Mutations in a minibinder against a PadR family transcriptional regulator

The target was a PadR family transcriptional regulator from a Clostridiaceae bacterium.

Target sequence: MYDTLVTLKRGLTEILALRLLLEGDQYGYQFVRLIRERSEGKVSLTEGALYTTLYRLEAAGHVTSEDTLVGLKRRRRYYKISDQGRQYAADEIKKYERLSEGVMAVLHYKPKSKSAK

Starting binder: GPRRVNFDEFKSLLYEVVGLNFSDSTVRMFFDIMKPILNLIALDSDDPDVEPDDEDDDELTVYDQDDFKEMIPFIVESYLQ

Here is the predicted structure of the unmutated complex.
Amino acid sequence: MYDTLVTLKRGLTEILALRLLLEGDQYGYQFVRLIRERSEGKVSLTEGALYTTLYRLEAAGHVTSEDTLVGLKRRRRYYKISDQGRQYAADEIKKYERLSEGVMAVLHYKPKSKSAK
Amino acid sequence: GPRRVNFDEFKSLLYEVVGLNFSDSTVRMFFDIMKPILNLIALDSDDPDVEPDDEDDDELTVYDQDDFKEMIPFIVESYLQ
């Protein structure tokens, strides 16, 4: 039985990865580092979650990748958002923003006091 | 060194982590998806001792056991309908 954290983490990983790709092309290690840095450590993604997400996004055509040579012998995979992916990212980020606002409204709701009669 | 995980070991771990007894064909699907993802992780590693596996290799090479176990429910959630 999957717990709620795994489900939230999957959707969150996709949104965050797409957001970084809208800023520019990224190597895989940059996603993990940037997300941790920008969230001030509040969001920490495992490599497994990240690369599973990138693999799925590429299979769906939202992301493309190519291997580049770094130094003499080292290869790294460089990820780019596709044109289709840009539209997908914009839509999914907007959906998440609306959801997040709704969740915070529930969590911060202040019930009326009965002390005033 | 890294740990090698064969199909039967993966099936046992999948049951241990998820608590569901999947068919061999479903387990094979997750196993086959896991390998290219592990290879992506290995490709991006700064550790010179970390290398992607050959496509013909029917075992998984696991460098981080905790990350590997965390991948399992994520992959199941991502690919199980």
């Amino acid at each position: 039985m999957y717990d709620t954290l795994v489900t939230l983490k999957r959707g969150l990983t996709e949104i965050l990865a797409l957001r970084l790709l809208l800023e520019g092309d990224q190597y895989g290690y940059q996603f993990v580092r940037l997300i941790r840095e920008r969230s001030e450590g509040k969001v920490s993604l495992t490599e497994g979650a990240l690369y599973t997400t990138l693999y799925r996004l590429e299979a769906a055509g939202h992301v493309t990748s190519e291997d580049t040579l770094v130094g003499l012998k080292r290869r790294r995979r460089y990820y780019k958002i596709s044109d289709q992916g840009r539209q997908y990212a914009a839509d999914e980020i907007k959906k998440y923003e609306r959801l997040s606002e709704g969740v915070m409204a529930v969590l911060h709701y202040k019930p009326k006091s009965k002390s005033a009669k | 060194g890294p740990r090698r995980v064969n199909f039967d070991e993966f099936k046992s771990l999948l049951y241990e982590v998820v608590g569901l007894n999947f068919s061999d064909s479903t387990v094979r699907m997750f196993f086959d998806i896991m390998k290219p993802i592990l290879n992506l992780i290995a490709l991006d590693s700064d550790d010179p001792d970390v290398e992607p596996d050959d496509e013909d290799d029917d075992e998984l090479t696991v460098y981080d056991q905790d990350d590997f176990k965390e991948m399992i429910p994520f992959i199941v959630e991502s690919y199980l309908q």

All structures and binding effects described here were predicted by computation, not measured.

1. The first candidate combined V17→T and L40→I. V17 had no steady target contact, while L40, in binder helix 2, rested against target Y51, Y55 and R77. Here the pair raised predicted binding, and both mutations were carried forward. I40 kept the same partners and T17 stayed off the interface. Binder D44 gained contact with target R77, while a few neighboring contacts were lost. Branched isoleucine may fit the aromatic patch better, but neither mutation was tested alone.

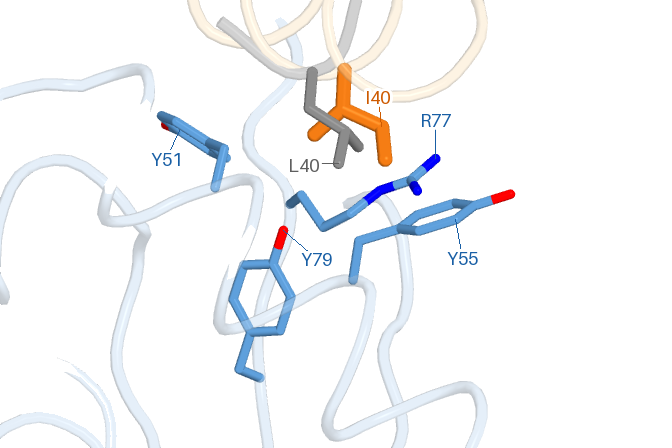
L40→I beside target Y51, Y55, R77 and Y79, with the old side chain gray, the new one orange and target residues blue. In every panel, a dashed line is a polar contact in that particular model; the discussion ignores those that don't recur across predictions.

2. F74→V and I75→Y changed binder helix 3, where F74 lay against target R10 and A49, and I75 against T52. Compared with the best design so far, predicted binding was far weaker. The complex could not be modelled reliably. Removing one ring and adding another next door may have spoiled the fit.

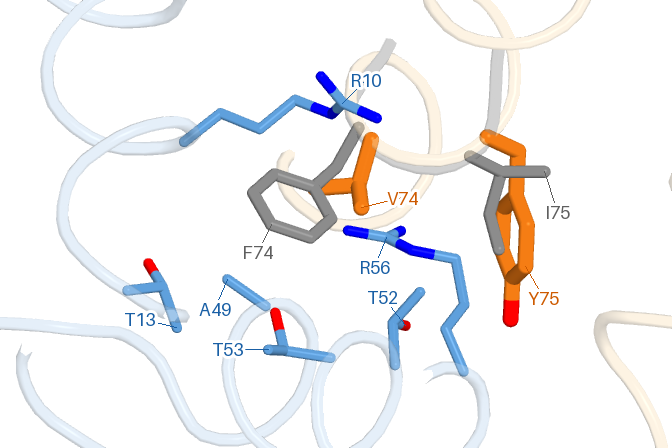
F74→V and I75→Y with target R10, A49, T52 and nearby residues.

3. E70→Y and E77→W replaced two helix 3 acids. E70 grazed target T46, and E77 formed a salt bridge with target R10. The variant showed reduced binding in the prediction. Y70 reached target V6 and T46, but W77 only brushed D3, V6, T7 and R10. The added aromatic surface apparently did not repay the lost charge pair.

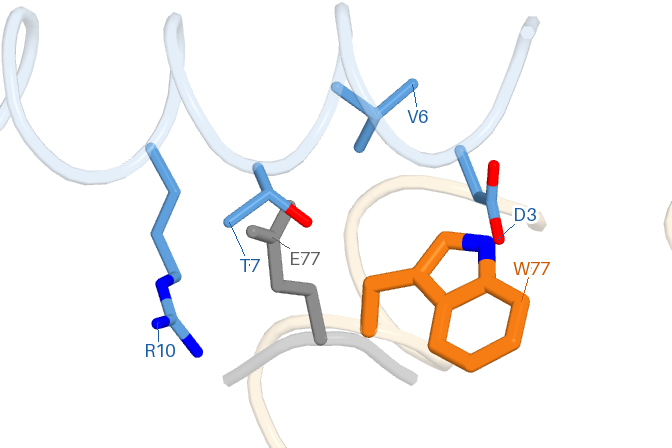
E77→W with target D3, V6, T7 and R10.

4. D67→N and F74→S came next. Binder D67 hydrogen-bonded to the target G48 backbone, close to the like charge of E47, and F74 contacted target R10 and A49. The modelled association was weaker than in the best design so far. N67 touched target E47 and G48 without the hydrogen bond, and S74 touched only T52. Any relief of repulsion was probably outweighed by these losses.

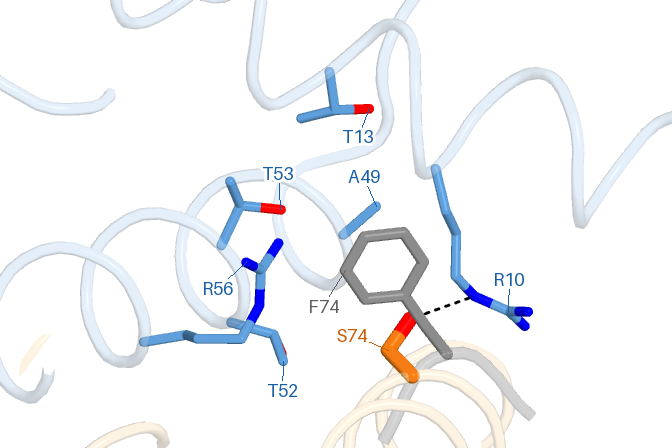
F74→S with target R10, A49, T52 and nearby residues.

5. I37→L and E77→G altered two helices. I37, in helix 2, nestled against target Y51, T52 and Y55, while E77 paired with target R10. Predicted affinity fell sharply, and no dependable binding arrangement emerged. Leucine changes the hydrophobic shape, and glycine removes the charge and tends to loosen helices, so either could have been responsible.

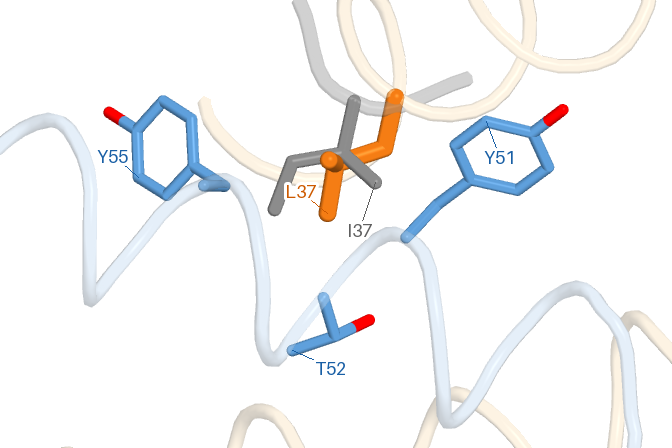
I37→L with target Y51, T52 and Y55.

6. I37→E and E77→M changed the same positions, which faced the target's Y51, T52 and Y55 patch and its R10, respectively. Here the mutations greatly lowered predicted binding. The binder's placement was uncertain. Putting a charge on a largely nonpolar patch while removing one from a salt bridge plausibly hurt both sites.

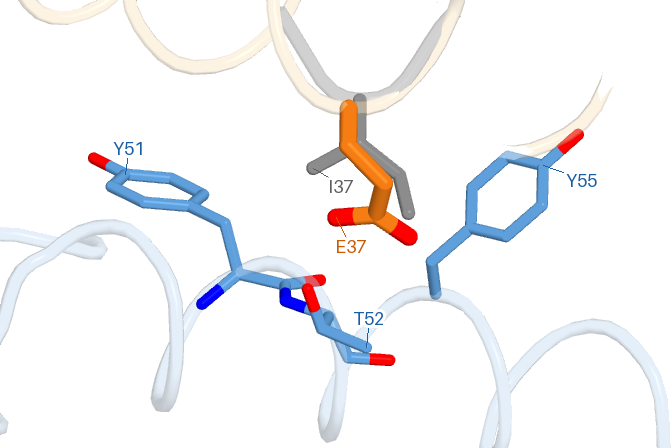
I37→E, overlaid on the earlier design's pose, with target Y51, T52 and Y55.

7. F74→A alone removed the ring lying against target R10 and A49. Against the best design so far, the computed interaction was weaker. A74 made only glancing contact with target R10 and T52, and binder I75 lost its contact with T52. This isolated change suggested that the ring fills space a methyl group cannot.

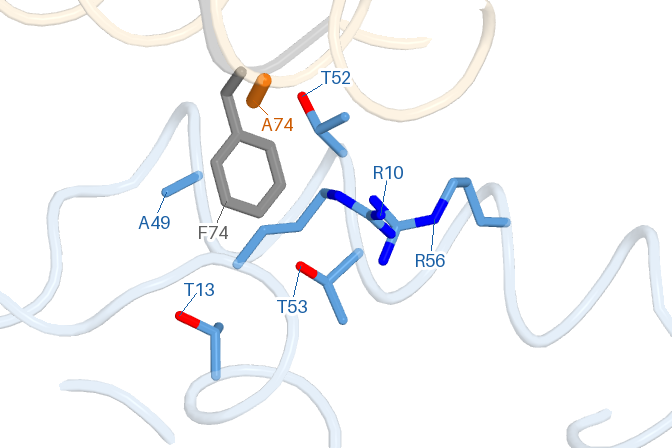
F74→A with target R10, A49, T52 and nearby residues.

8. I41→H and P73→D were paired. I41, in helix 2, leaned on target Y51, whereas P73, in helix 3, had no steady target contact. The variant showed greatly reduced predicted binding, with no trustworthy model of the complex. Polar histidine may be a poor substitute against the tyrosine ring, though the pairing left the cause open.

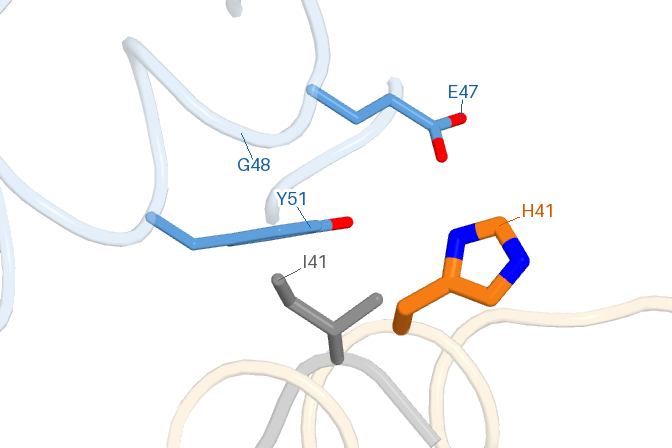
I41→H with target E47, G48 and Y51.

9. Y79→E replaced a binder helix 3 tyrosine that skimmed target Y55 and R56. The modelled interaction was weaker than in the best design so far. E79 found no steady partner, even in target R56, and binder I75 lost contact with target T52. The tyrosine may have supported nearby packing, but its light contacts explained little.

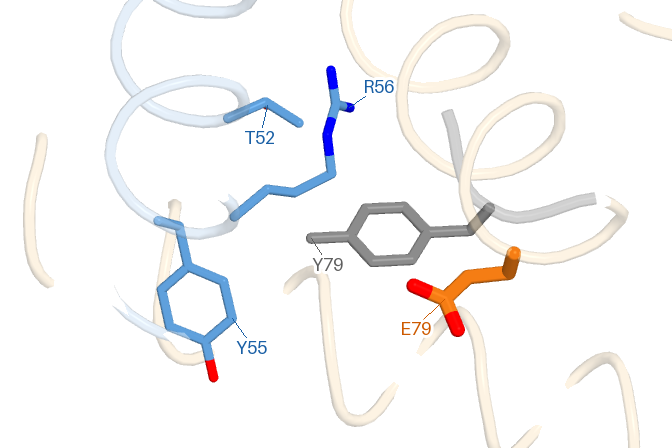
Binder Y79→E with target T52, Y55 and R56.

10. I37→A and F74→M changed the residue against target Y51, T52 and Y55 and the one against target R10 and A49. Expected affinity dropped steeply, and the binder could not be placed with confidence. Both replacements were nonpolar, suggesting that size and shape mattered at one or both sites.

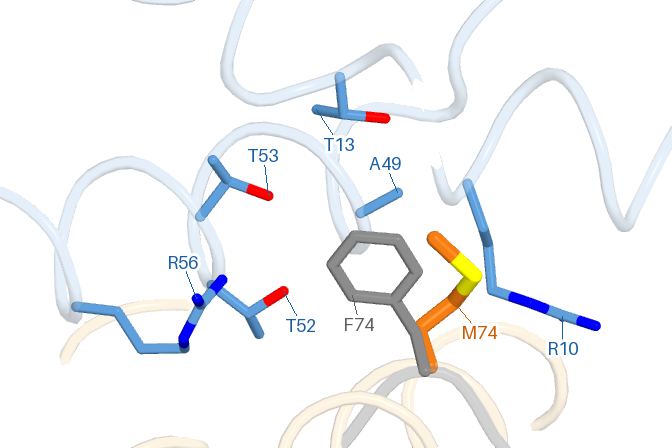
F74→M with target R10, A49, T52 and nearby residues.

11. P36→E and D44→Y both lay in helix 2. P36 touched target Y55. D44 contacted target Y51 and R77 and made hydrogen bonds with Y51, R76 and the R77 backbone. Here the pair lowered predicted binding. E36 hydrogen-bonded to target Y55, and Y44 spread across target D67, R75, R76 and R77, hydrogen-bonding to D67 and R77 but leaving Y51. Binder I40 also lost target Y55. The new contacts seemingly could not replace the compact aspartate network.

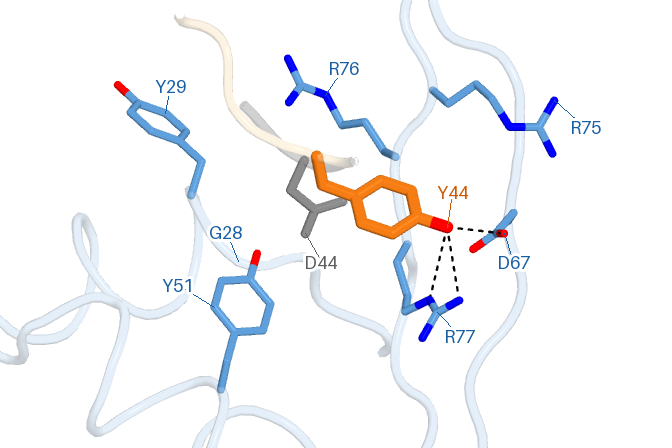
D44→Y with target Y51, D67, R75, R76 and R77.

12. L43→I and M71→K changed a helix 2 residue touching target R75 and a helix 3 residue lying over target G48. Relative to the best design so far, computed binding was much weaker. No reliable complex was obtained. Lysine may have buried a charge against the glycine, but an effect of isoleucine could not be excluded.

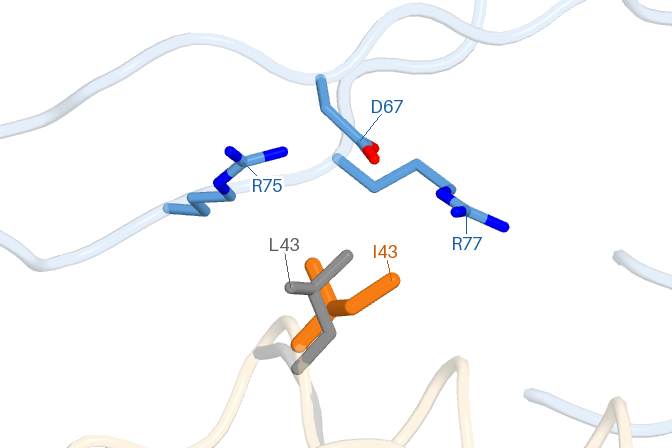
L43→I with target D67, R75 and R77.

13. L43→E was combined with P73→D. L43 touched target R75, and P73 had no steady partner. The variant showed improved predicted binding, and both mutations were kept. D73 hydrogen-bonded to target Y2 through side chain and backbone, and contacted Y2 and V6. Binder E70 gained a salt bridge with target K9 and a hydrogen bond with T46. E43 sat near the like charge of target D67, so the helix 3 contacts offered the likelier explanation, though neither mutation was isolated. The result also pointed toward I41→H as the difficulty in candidate 8.

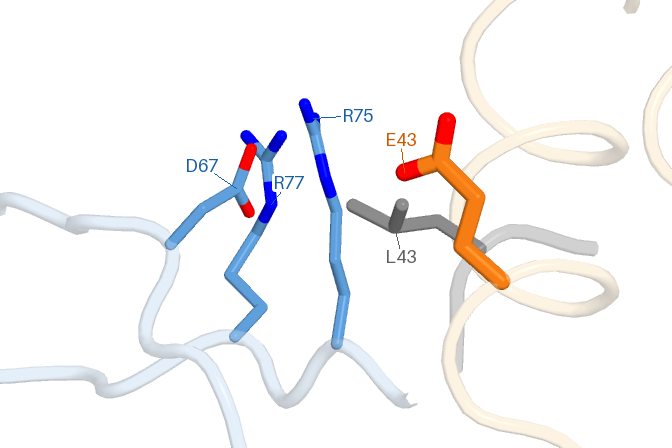
L43→E with target D67, R75 and R77.

14. D73→E and L80→W changed two helix 3 residues touching target Y2, with D73 also hydrogen-bonding to it and contacting V6. The modelled association was about as strong as in the best design so far, and neither mutation was retained. E73 kept only target V6, while W80 still met Y2. The larger ring may have offset the lost hydrogen bonds, or those bonds may have contributed little.

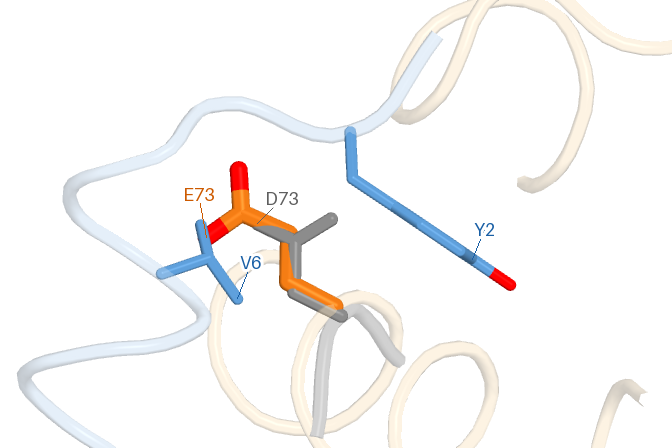
D73→E with target Y2 and V6.

15. I37→H and D44→H changed the isoleucine against target Y51, T52 and Y55 and the aspartate hydrogen-bonded to target Y51, R76 and R77. Predicted affinity fell a long way, leaving the binding geometry unresolved. Histidine probably reproduced neither the nonpolar fit nor the carboxylate's bonding, although the two effects could not be separated.

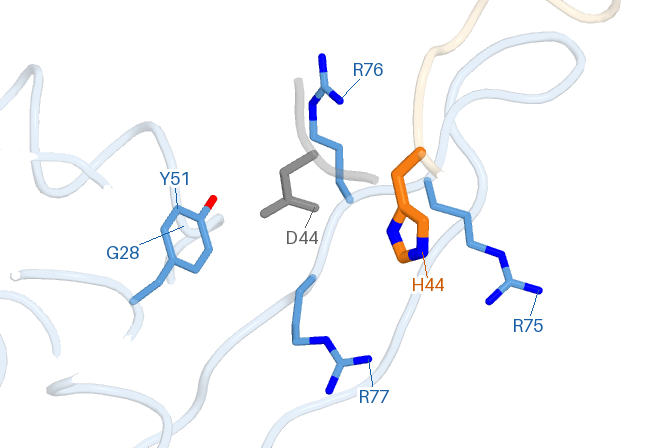
D44→H, overlaid on the earlier design's pose, with target Y51, R75, R76 and R77.

16. E77→D shortened a binder acid that touched target Y2, V6, T7 and R10, with a hydrogen bond to T7 and a salt bridge to R10. Here the mutation raised predicted binding and was carried forward. D77 preserved both polar interactions while giving up its packing against R10, which binder S78 now contacted. The shorter side chain may have let the helix settle more snugly while keeping the charge.

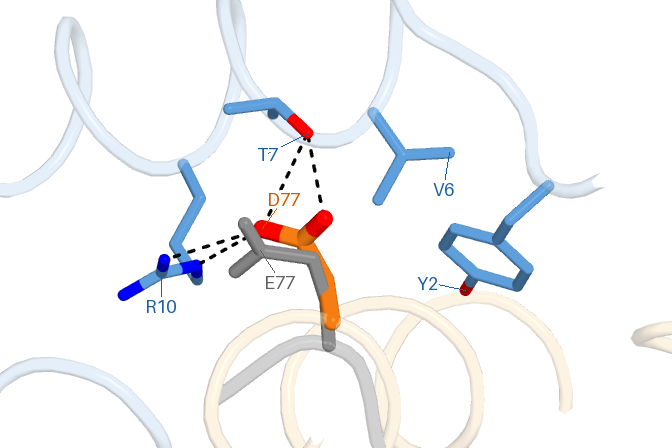
E77→D with target Y2, V6, T7 and R10.

17. R4→K changed a binder strand residue with no steady target contact, and S78→E changed a helix 3 serine touching target R10 and R56 and hydrogen-bonding to R56. Against the best design so far, predicted binding was roughly equivalent, and neither was kept. K4 stayed off the interface. E78 formed a salt bridge with target R56, while binder D73 lost its backbone hydrogen bond to target Y2, perhaps an even trade.

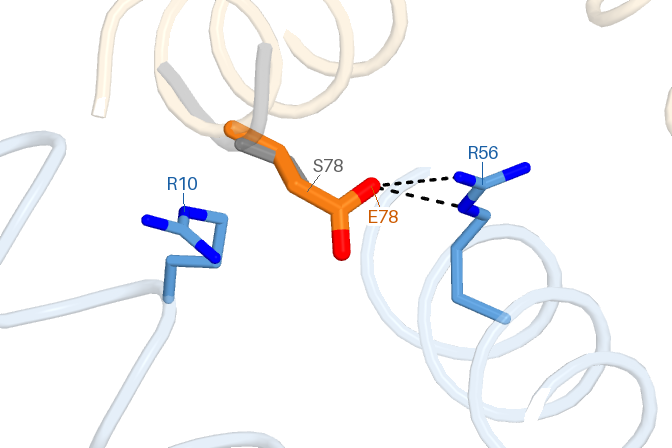
S78→E with target R10 and R56.

The best design overall was candidate 16, carrying V17→T, L40→I, L43→E, P73→D and E77→D. Its interface was confidently modelled, and its predicted binding was far better than that of the starting binder.

Final binder: GPRRVNFDEFKSLLYETVGLNFSDSTVRMFFDIMKPILNIIAEDSDDPDVEPDDEDDDELTVYDQDDFKEMIDFIVDSYLQ

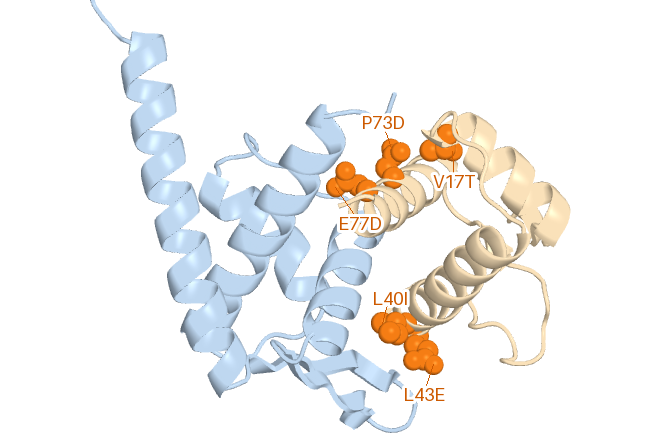
The final complex, with the target pale blue, the binder pale orange and side chains that differ from the start as orange spheres.

Against this target, the predictions favored nonpolar packing flanked by acids. In binder helix 2, isoleucines at 37, 40 and 41 covered the target's patch around Y51 and Y55. Every candidate replacing I37 fared far worse, although each carried a second mutation. Binder D44 supplied hydrogen bonds beside that patch, and in the final model E43 paired with target R77, and the loop residue D46 with target R74 and R76.

In helix 3, the predictions favored phenylalanine at 74, against target K9, R10, T13 and A49, with M71 over target G48 and I75 against T52. Acids suited binder positions 67, 70, 73 and 77, which met target T46 and G48, K9, Y2, and T7 and R10, respectively. Aspartate outperformed glutamate at 77.

The predictions argued against shrinking binder F74 or making Y79 acidic. Less directly, from paired mutations, they also discouraged polar residues at 37, 41 or 71, bulky rings at 44, and removing the charge at 77.